Biochemist: What is the target?

Structural biologist: It is bS20, a protein of the small ribosomal subunit, from an unclassified Candidatus Dependentiae bacterium. The site spans two helices and their connecting loop, where small hydrophobic side chains lie among lysines and glutamates.

Biochemist: The target sequence is: MANTKSAKKNIRKSEQRRLVNASRRTAVKTSIKKVNVALEAGATKEVAEQLLRTVSAELGRAKSKGTIHRNAAARRMSRLAKKVAGAYATK

The starting design, a 74-residue minibinder, is: SRVWTFIAPEVVIIIRDSGDGTVKVYIVFDDGTVERFTIPVKSEEEAEEVVRRLIEMAIRYLRENGMEFKFFPN

Backbone model:
Amino acid sequence: MANTKSAKKNIRKSEQRRLVNASRRTAVKTSIKKVNVALEAGATKEVAEQLLRTVSAELGRAKSKGTIHRNAAARRMSRLAKKVAGAYATK
Amino acid sequence: SRVWTFIAPEVVIIIRDSGDGTVKVYIVFDDGTVERFTIPVKSEEEAEEVVRRLIEMAIRYLRENGMEFKFFPN
């Protein structure tokens, strides 16, 4: 019970970070981090796949803006998709 | 082990009842910062109460900040 206050504190910290970080996001890097943390946390396959779709969208955006070459985007997506598939292969 | 997840534009919140006497929380922010918390519980009944309270807090936070979110109950 005592640690419920810690979780509450960190939800408020998330609100403050949202206000500070609105202009500083690195969307591709963060979207990949979300997948990796979800795998660490034991999230469901459905959650991991939803987060992987976000990575695909962010890589597509970066490719369109010339930030990343299409072959590099495809390779990053393939590696991450294999990692997700491996995490759920026996489940 | 049961897991509940919120996916929102600026944050992902994951709550896990590990079944080992703990409830774990993972929060991933848009700046790449990750917060990890472990909440000890003395029983499954306490774990269920803690999880319910965490879910309520997450929903309130997301709504108060105007974030549309998708909830994945497990």

How do they meet?

Structural biologist: The binder lays its strands across the site. Its V12, I14, Y26, V28 and V34 cover the target's helix from K33 to A41, while its T5, I7 and F72 cover the target's E46 to L51. Binder D30 and R36 form salt bridges with target K34 and E40. All structures and outcomes here are computed predictions, not laboratory measurements.

Biochemist: Each trial edits the best design so far, the parent. What happens with E10Y and V34W?

Structural biologist: The variant scores far below the parent, with no reliable placement on the target. Binder E10, in a loop, only grazes target K34, but binder V34 rests on target K33 and V37. Tryptophan may be too bulky there, though the edits cannot be separated.

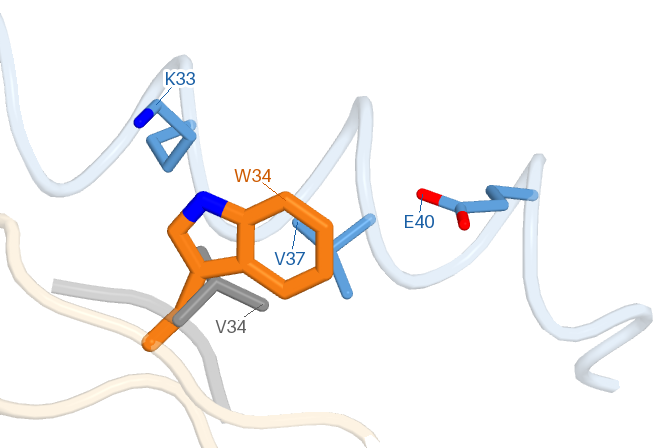
V34W overlaid on the parent's pose by target K33, V37 and E40, with the old side chain gray, the new one orange and target residues blue. In every panel, a dashed line is a polar contact in that particular model; the text counts only contacts that most of the models share.

Biochemist: What about T5D, E46R and F72L?

Structural biologist: They underperform badly in silico, leaving the pose uncertain. Binder T5 lies against target V47, and binder F72 against target E46, V47 and Q50. Adding a charge and removing a ring could both spoil that packing. The binder's own E46, on its helix, makes no lasting contact.

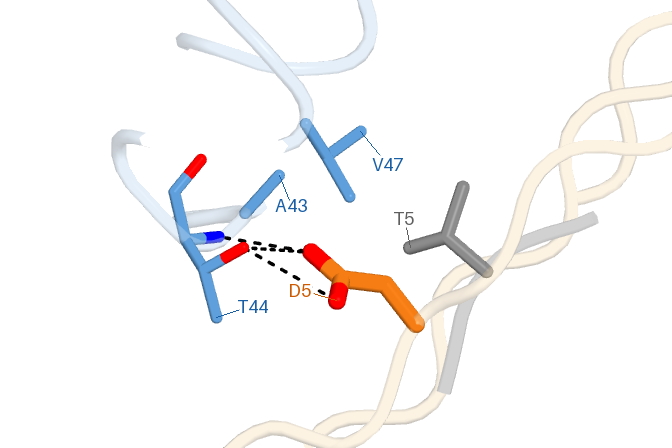
T5D near target A43, T44 and V47.

Biochemist: And T5M with E46F?

Structural biologist: This also scores far below the parent, without a dependable pose. Methionine is hydrophobic but longer than threonine, so the space by target V47 may suit a compact, uncharged residue. However, both trials also replace binder E46.

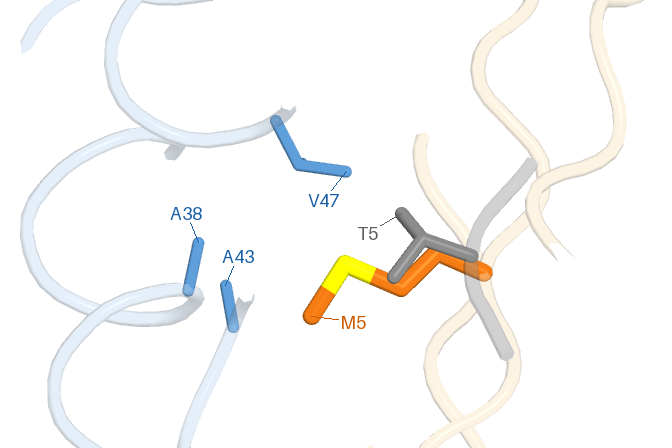
T5M near target A38, A43 and V47.

Biochemist: How do V34M and E46R fare?

Structural biologist: They plainly underperform. Methionine keeps the valine's contacts with target K33 and V37, and the arginine stays clear of the target. The binder shifts, bringing its I14 onto target V37, so the longer side chain may seat the sheet less well.

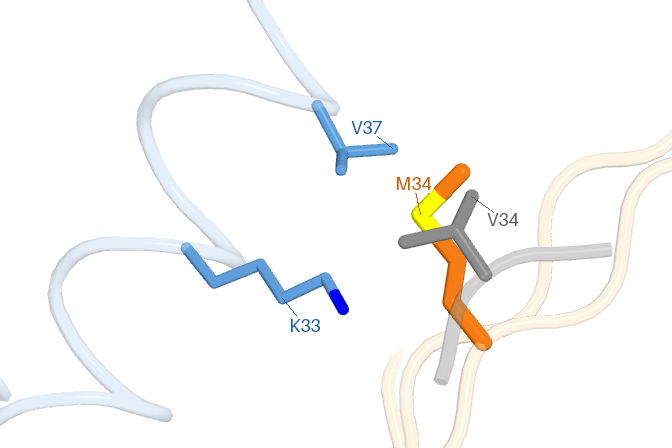
V34M beside target K33 and V37.

Biochemist: Next are Y26K, P40T and Y61H.

Structural biologist: That design scores far below the parent and cannot be placed with confidence. Of these binder residues, only Y26 has steady contacts, spreading over target V37, E40 and A41. Lysine probably replaces that broad ring poorly, although the other edits could disturb the fold.

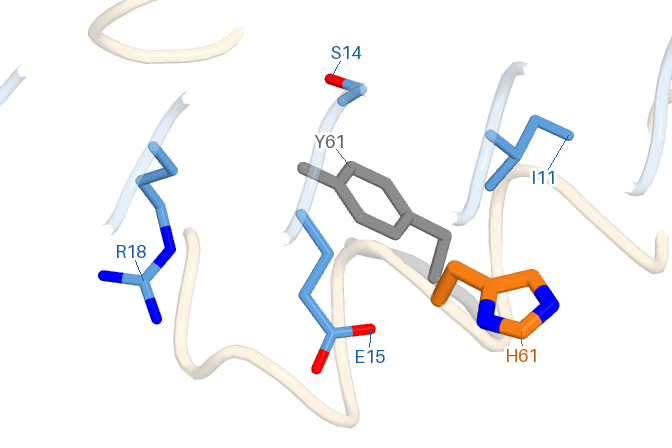
Y61H overlaid on the parent's pose, with target I11, S14, E15 and R18.

Biochemist: What do F29L and T33W do?

Structural biologist: They score clearly below the parent. Binder F29 brushes target T30, and leucine brushes target T30 and K34. Neither side chain at binder position 33 holds a contact, so the interface offers little explanation.

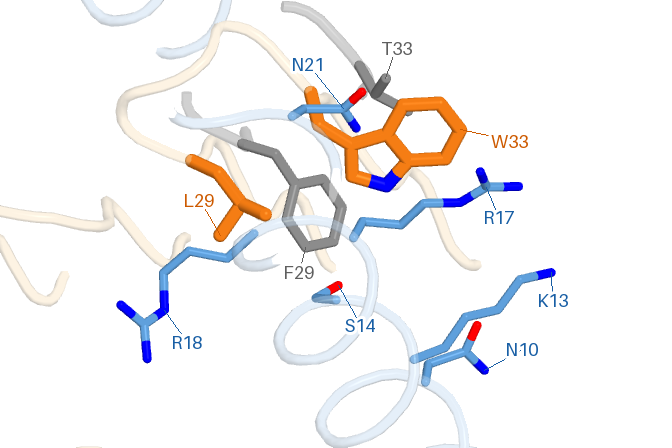
F29L and T33W, with target S14, R17, R18 and N21.

Biochemist: And F29M with R36S?

Structural biologist: The pair underperforms by a wide margin, and no trustworthy pose emerges. Serine cannot reproduce binder R36's salt bridge to target E40, which may matter more than altering the light touch of binder F29.

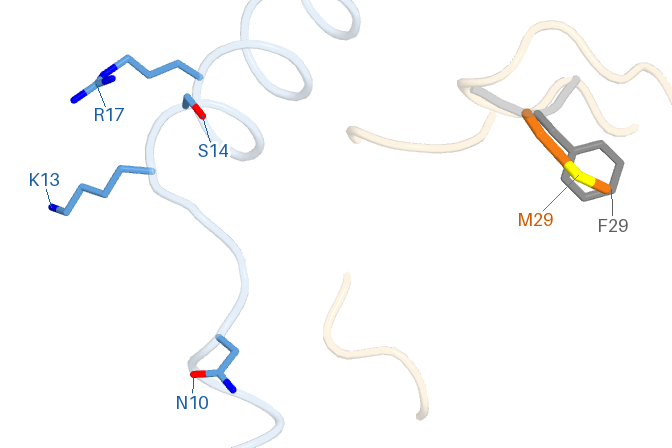
F29M, with target N10, K13, S14 and R17.

Biochemist: What about P9Y, V11D and V34I?

Structural biologist: They score far below the parent, with the pose unresolved. Binder P9 and V11 only skim target K34, but losing a loop proline and charging a strand might unsettle the fold. That prevents blaming the isoleucine, which adds a little bulk where valine meets target K33 and V37.

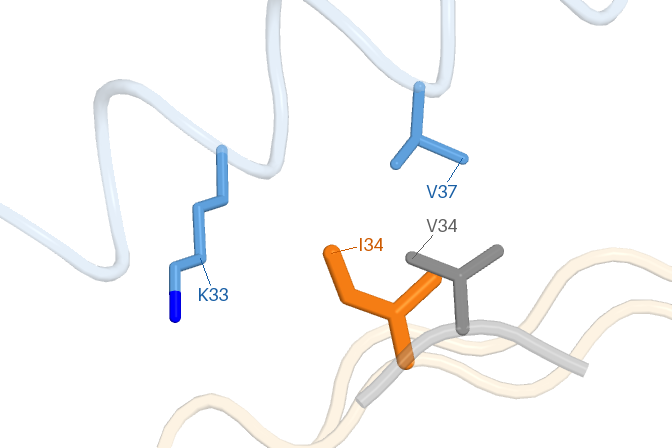
V34I beside target K33 and V37.

Biochemist: How about D30W and T33E?

Structural biologist: They score about level with the parent, which stays. Binder position 30 loses its salt bridge to target K34 but keeps its backbone hydrogen bond to target T30, and the new glutamate makes no steady contact. In a shifted pose, binder G32 also bonds to target T30 and binder R36 packs against target E40, perhaps compensating.

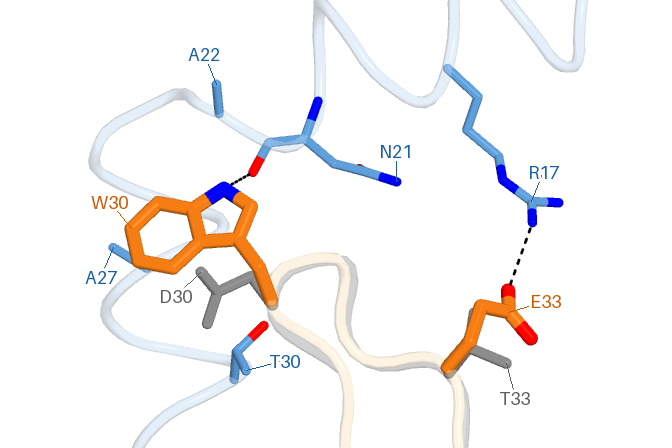
D30W and T33E near target N21, A22, A27 and T30, with the old binder overlaid on the new pose.

Biochemist: What comes of E35D and R36I?

Structural biologist: In silico they plainly underperform. Binder position 35 has no stable contact either way. Isoleucine at 36 gives up the salt bridge to target E40, and binder Y26 loses that glutamate too. As with the serine, losing arginine's charge and reach is a likely cause.

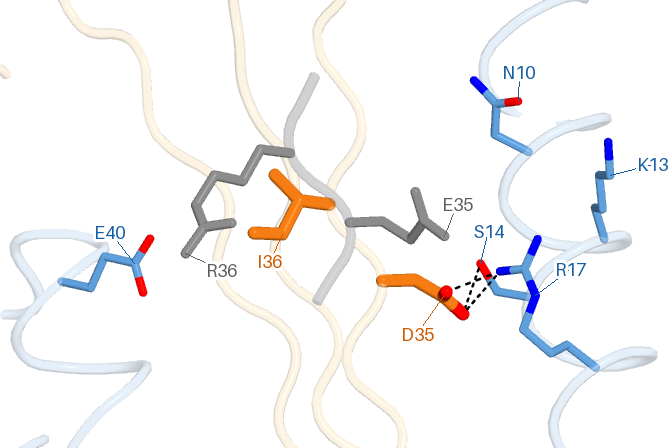
E35D and R36I, with target K13, S14, R17 and E40.

Biochemist: And V12T with M57L?

Structural biologist: The result scores far below the parent and has no convincing pose. Binder V12 packs against target K34, whose long stem may prefer a methyl to threonine's hydroxyl. Binder M57 has no steady target contact, but changing it could affect the core.

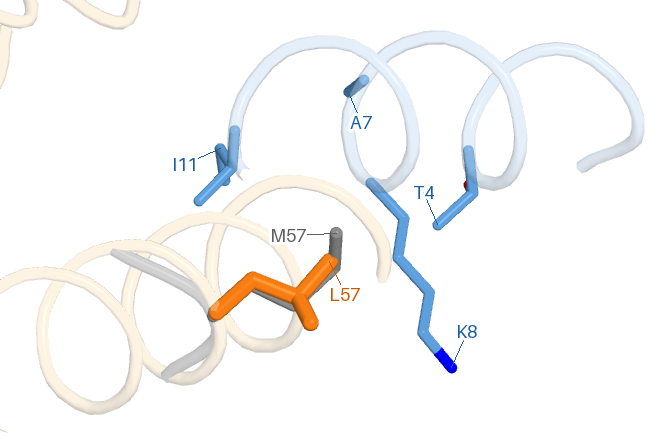
M57L overlaid on the parent's pose, with target T4, A7, K8 and I11.

Biochemist: What happens with F29W and R60K?

Structural biologist: They clearly outperform the parent and are carried forward. Where phenylalanine only brushes target T30, tryptophan lightly touches target S14, R18, T30 and K34. That wider reach may help, though the contacts are faint and the lysine, which makes no steady contact, is not tested alone. Binder D30 loses its salt bridge to target K34.

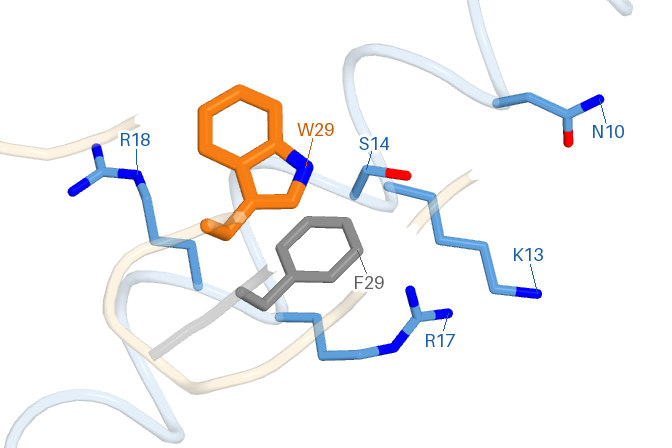
F29W, with target K13, S14, R17 and R18.

Biochemist: Next come V11Q and V28E.

Structural biologist: These score far below the new parent, with no settled pose. Binder V11 is peripheral, but binder V28 sits against target K34 and V37. Glutamate there would probably bury a charge against the target's valine, despite the lysine nearby.

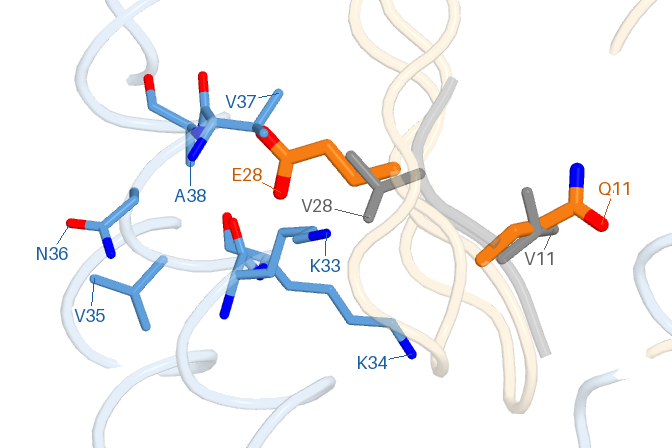
V28E and V11Q overlaid on the parent's pose by target K33, K34, V37 and A38.

Biochemist: What about D30Y and K70N?

Structural biologist: This variant scores plainly above the parent and replaces it. Tyrosine keeps the backbone bond to target T30, while asparagine drops binder K70's slight touch on target Q50. The pose moves, and binder G32 gains a bond to target T30. Yet binder E10 loses a salt bridge to target R18, binder D31 leaves target N21, and binder F72 leaves target Q50, so the contacts do not readily explain the gain.

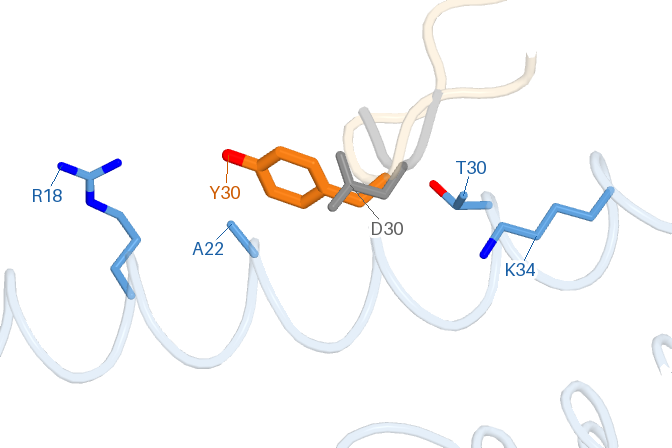
D30Y near target R18, A22, T30 and K34.

Biochemist: And Y26W, V28T and Y30K?

Structural biologist: They underperform heavily, and the placement becomes unreliable. Binder Y26 and V28 both pack on target V37, so enlarging one and making the other polar may spoil the fit. Lysine at binder position 30 also brings positive charge toward the target's lysines.

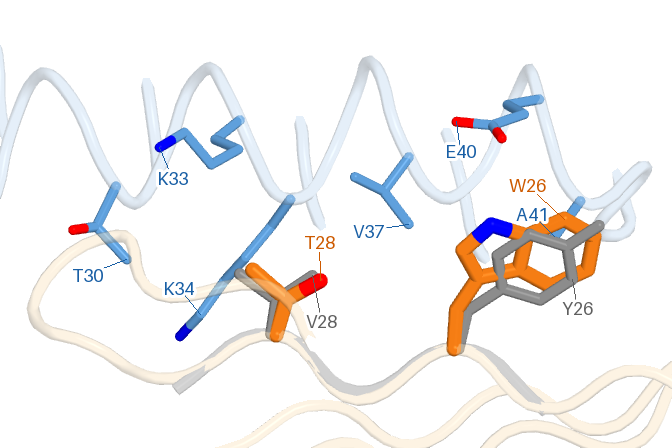
V28T and Y26W overlaid on the parent's pose by target K34, V37, E40 and A41.

Biochemist: How do E10R, Y30D and E35K fare?

Structural biologist: They clearly outperform the parent, and all are kept. Binder R10 grazes target K34, where the glutamate has no steady contact, and binder K35 has no lasting partner. The restored aspartate keeps the backbone bond to target T30, though binder G32 loses its own. These small changes leave the gain unexplained.

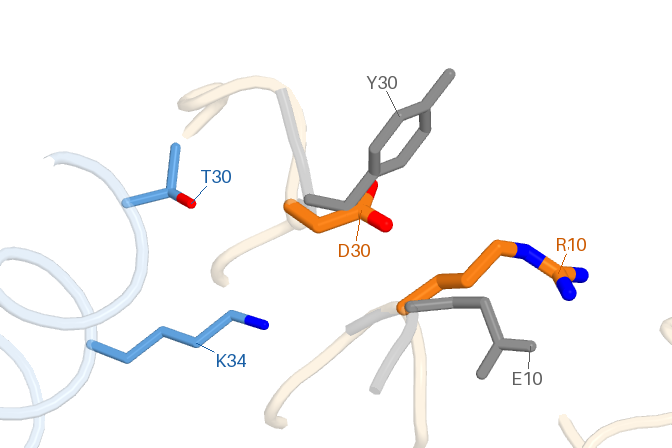
Y30D and E10R near target T30 and K34.

Biochemist: What do D31H and F72Y do?

Structural biologist: They score on a par with the parent, so neither is kept. Histidine skims target T30 as aspartate does, and tyrosine preserves the ring's packing on target E46 and V47. Binder D30 regains its salt bridge to target K34, without evident benefit.

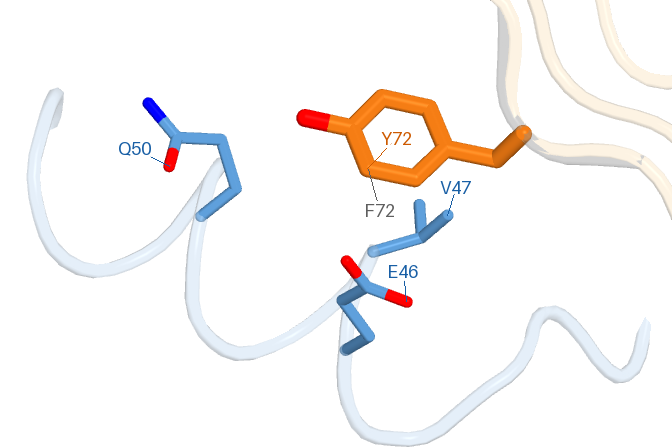
F72Y beside target E46, V47 and Q50.

Biochemist: And V3A, V28R and F72V?

Structural biologist: The design scores far below the parent and yields no credible pose. The smaller residues probably weaken binder V3's packing on target A43 and binder F72's on target E46 and V47. Arginine replaces the valine lying against target K33, K34 and V37, inviting crowding and repulsion.

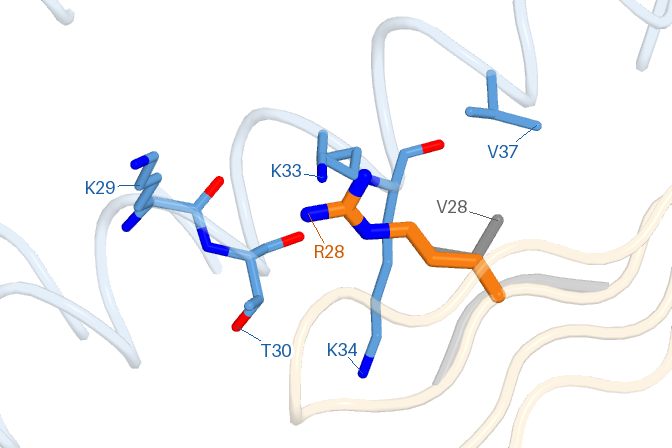
V28R overlaid on the parent's pose by target T30, K33, K34 and V37.

Biochemist: Which design is best overall?

Structural biologist: The one carrying E10R, F29W, E35K, R60K and K70N, with D30 restored. It scores far above the start, and its predicted interface is confident.

Its sequence is: SRVWTFIAPRVVIIIRDSGDGTVKVYIVWDDGTVKRFTIPVKSEEEAEEVVRRLIEMAIKYLRENGMEFNFFPN

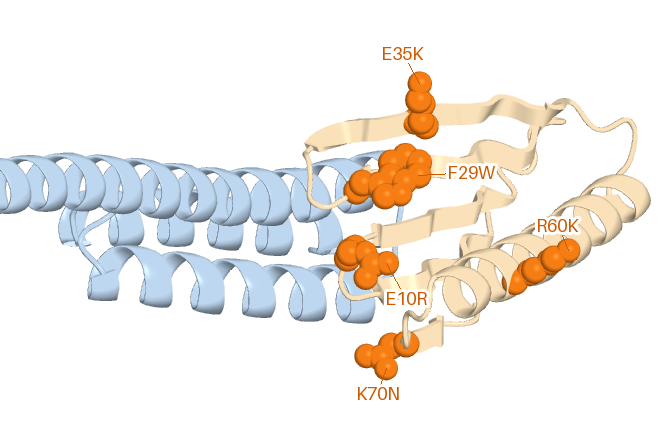
The final complex, with the target pale blue, the binder pale orange and side chains that differ from the start as orange spheres.

Biochemist: So what does this target want from a binder?

Structural biologist: The predictions favor a closely fitted, largely hydrophobic sheet. That means valines at binder positions 12, 28 and 34, and Y26 and I14 alongside, covering the target's K33 to A41. Binder V3, T5, I7 and an aromatic ring at 72 cover the target's A43 to L51. At the edges, binder R36 pairs with target E40, binder R16 bonds to the backbone of target A41, and backbone hydrogen bonds link binder positions 30 and 32 to target T30 and K33.

The gains come with peripheral edits, including tryptophan at binder position 29, and several side chains are tolerated at 30. The predictions disfavor adding charge, polarity or bulk to the central valines, or losing R36 or the rings at 26 and 72. Since every trial combines edits, each of these preferences remains an inference.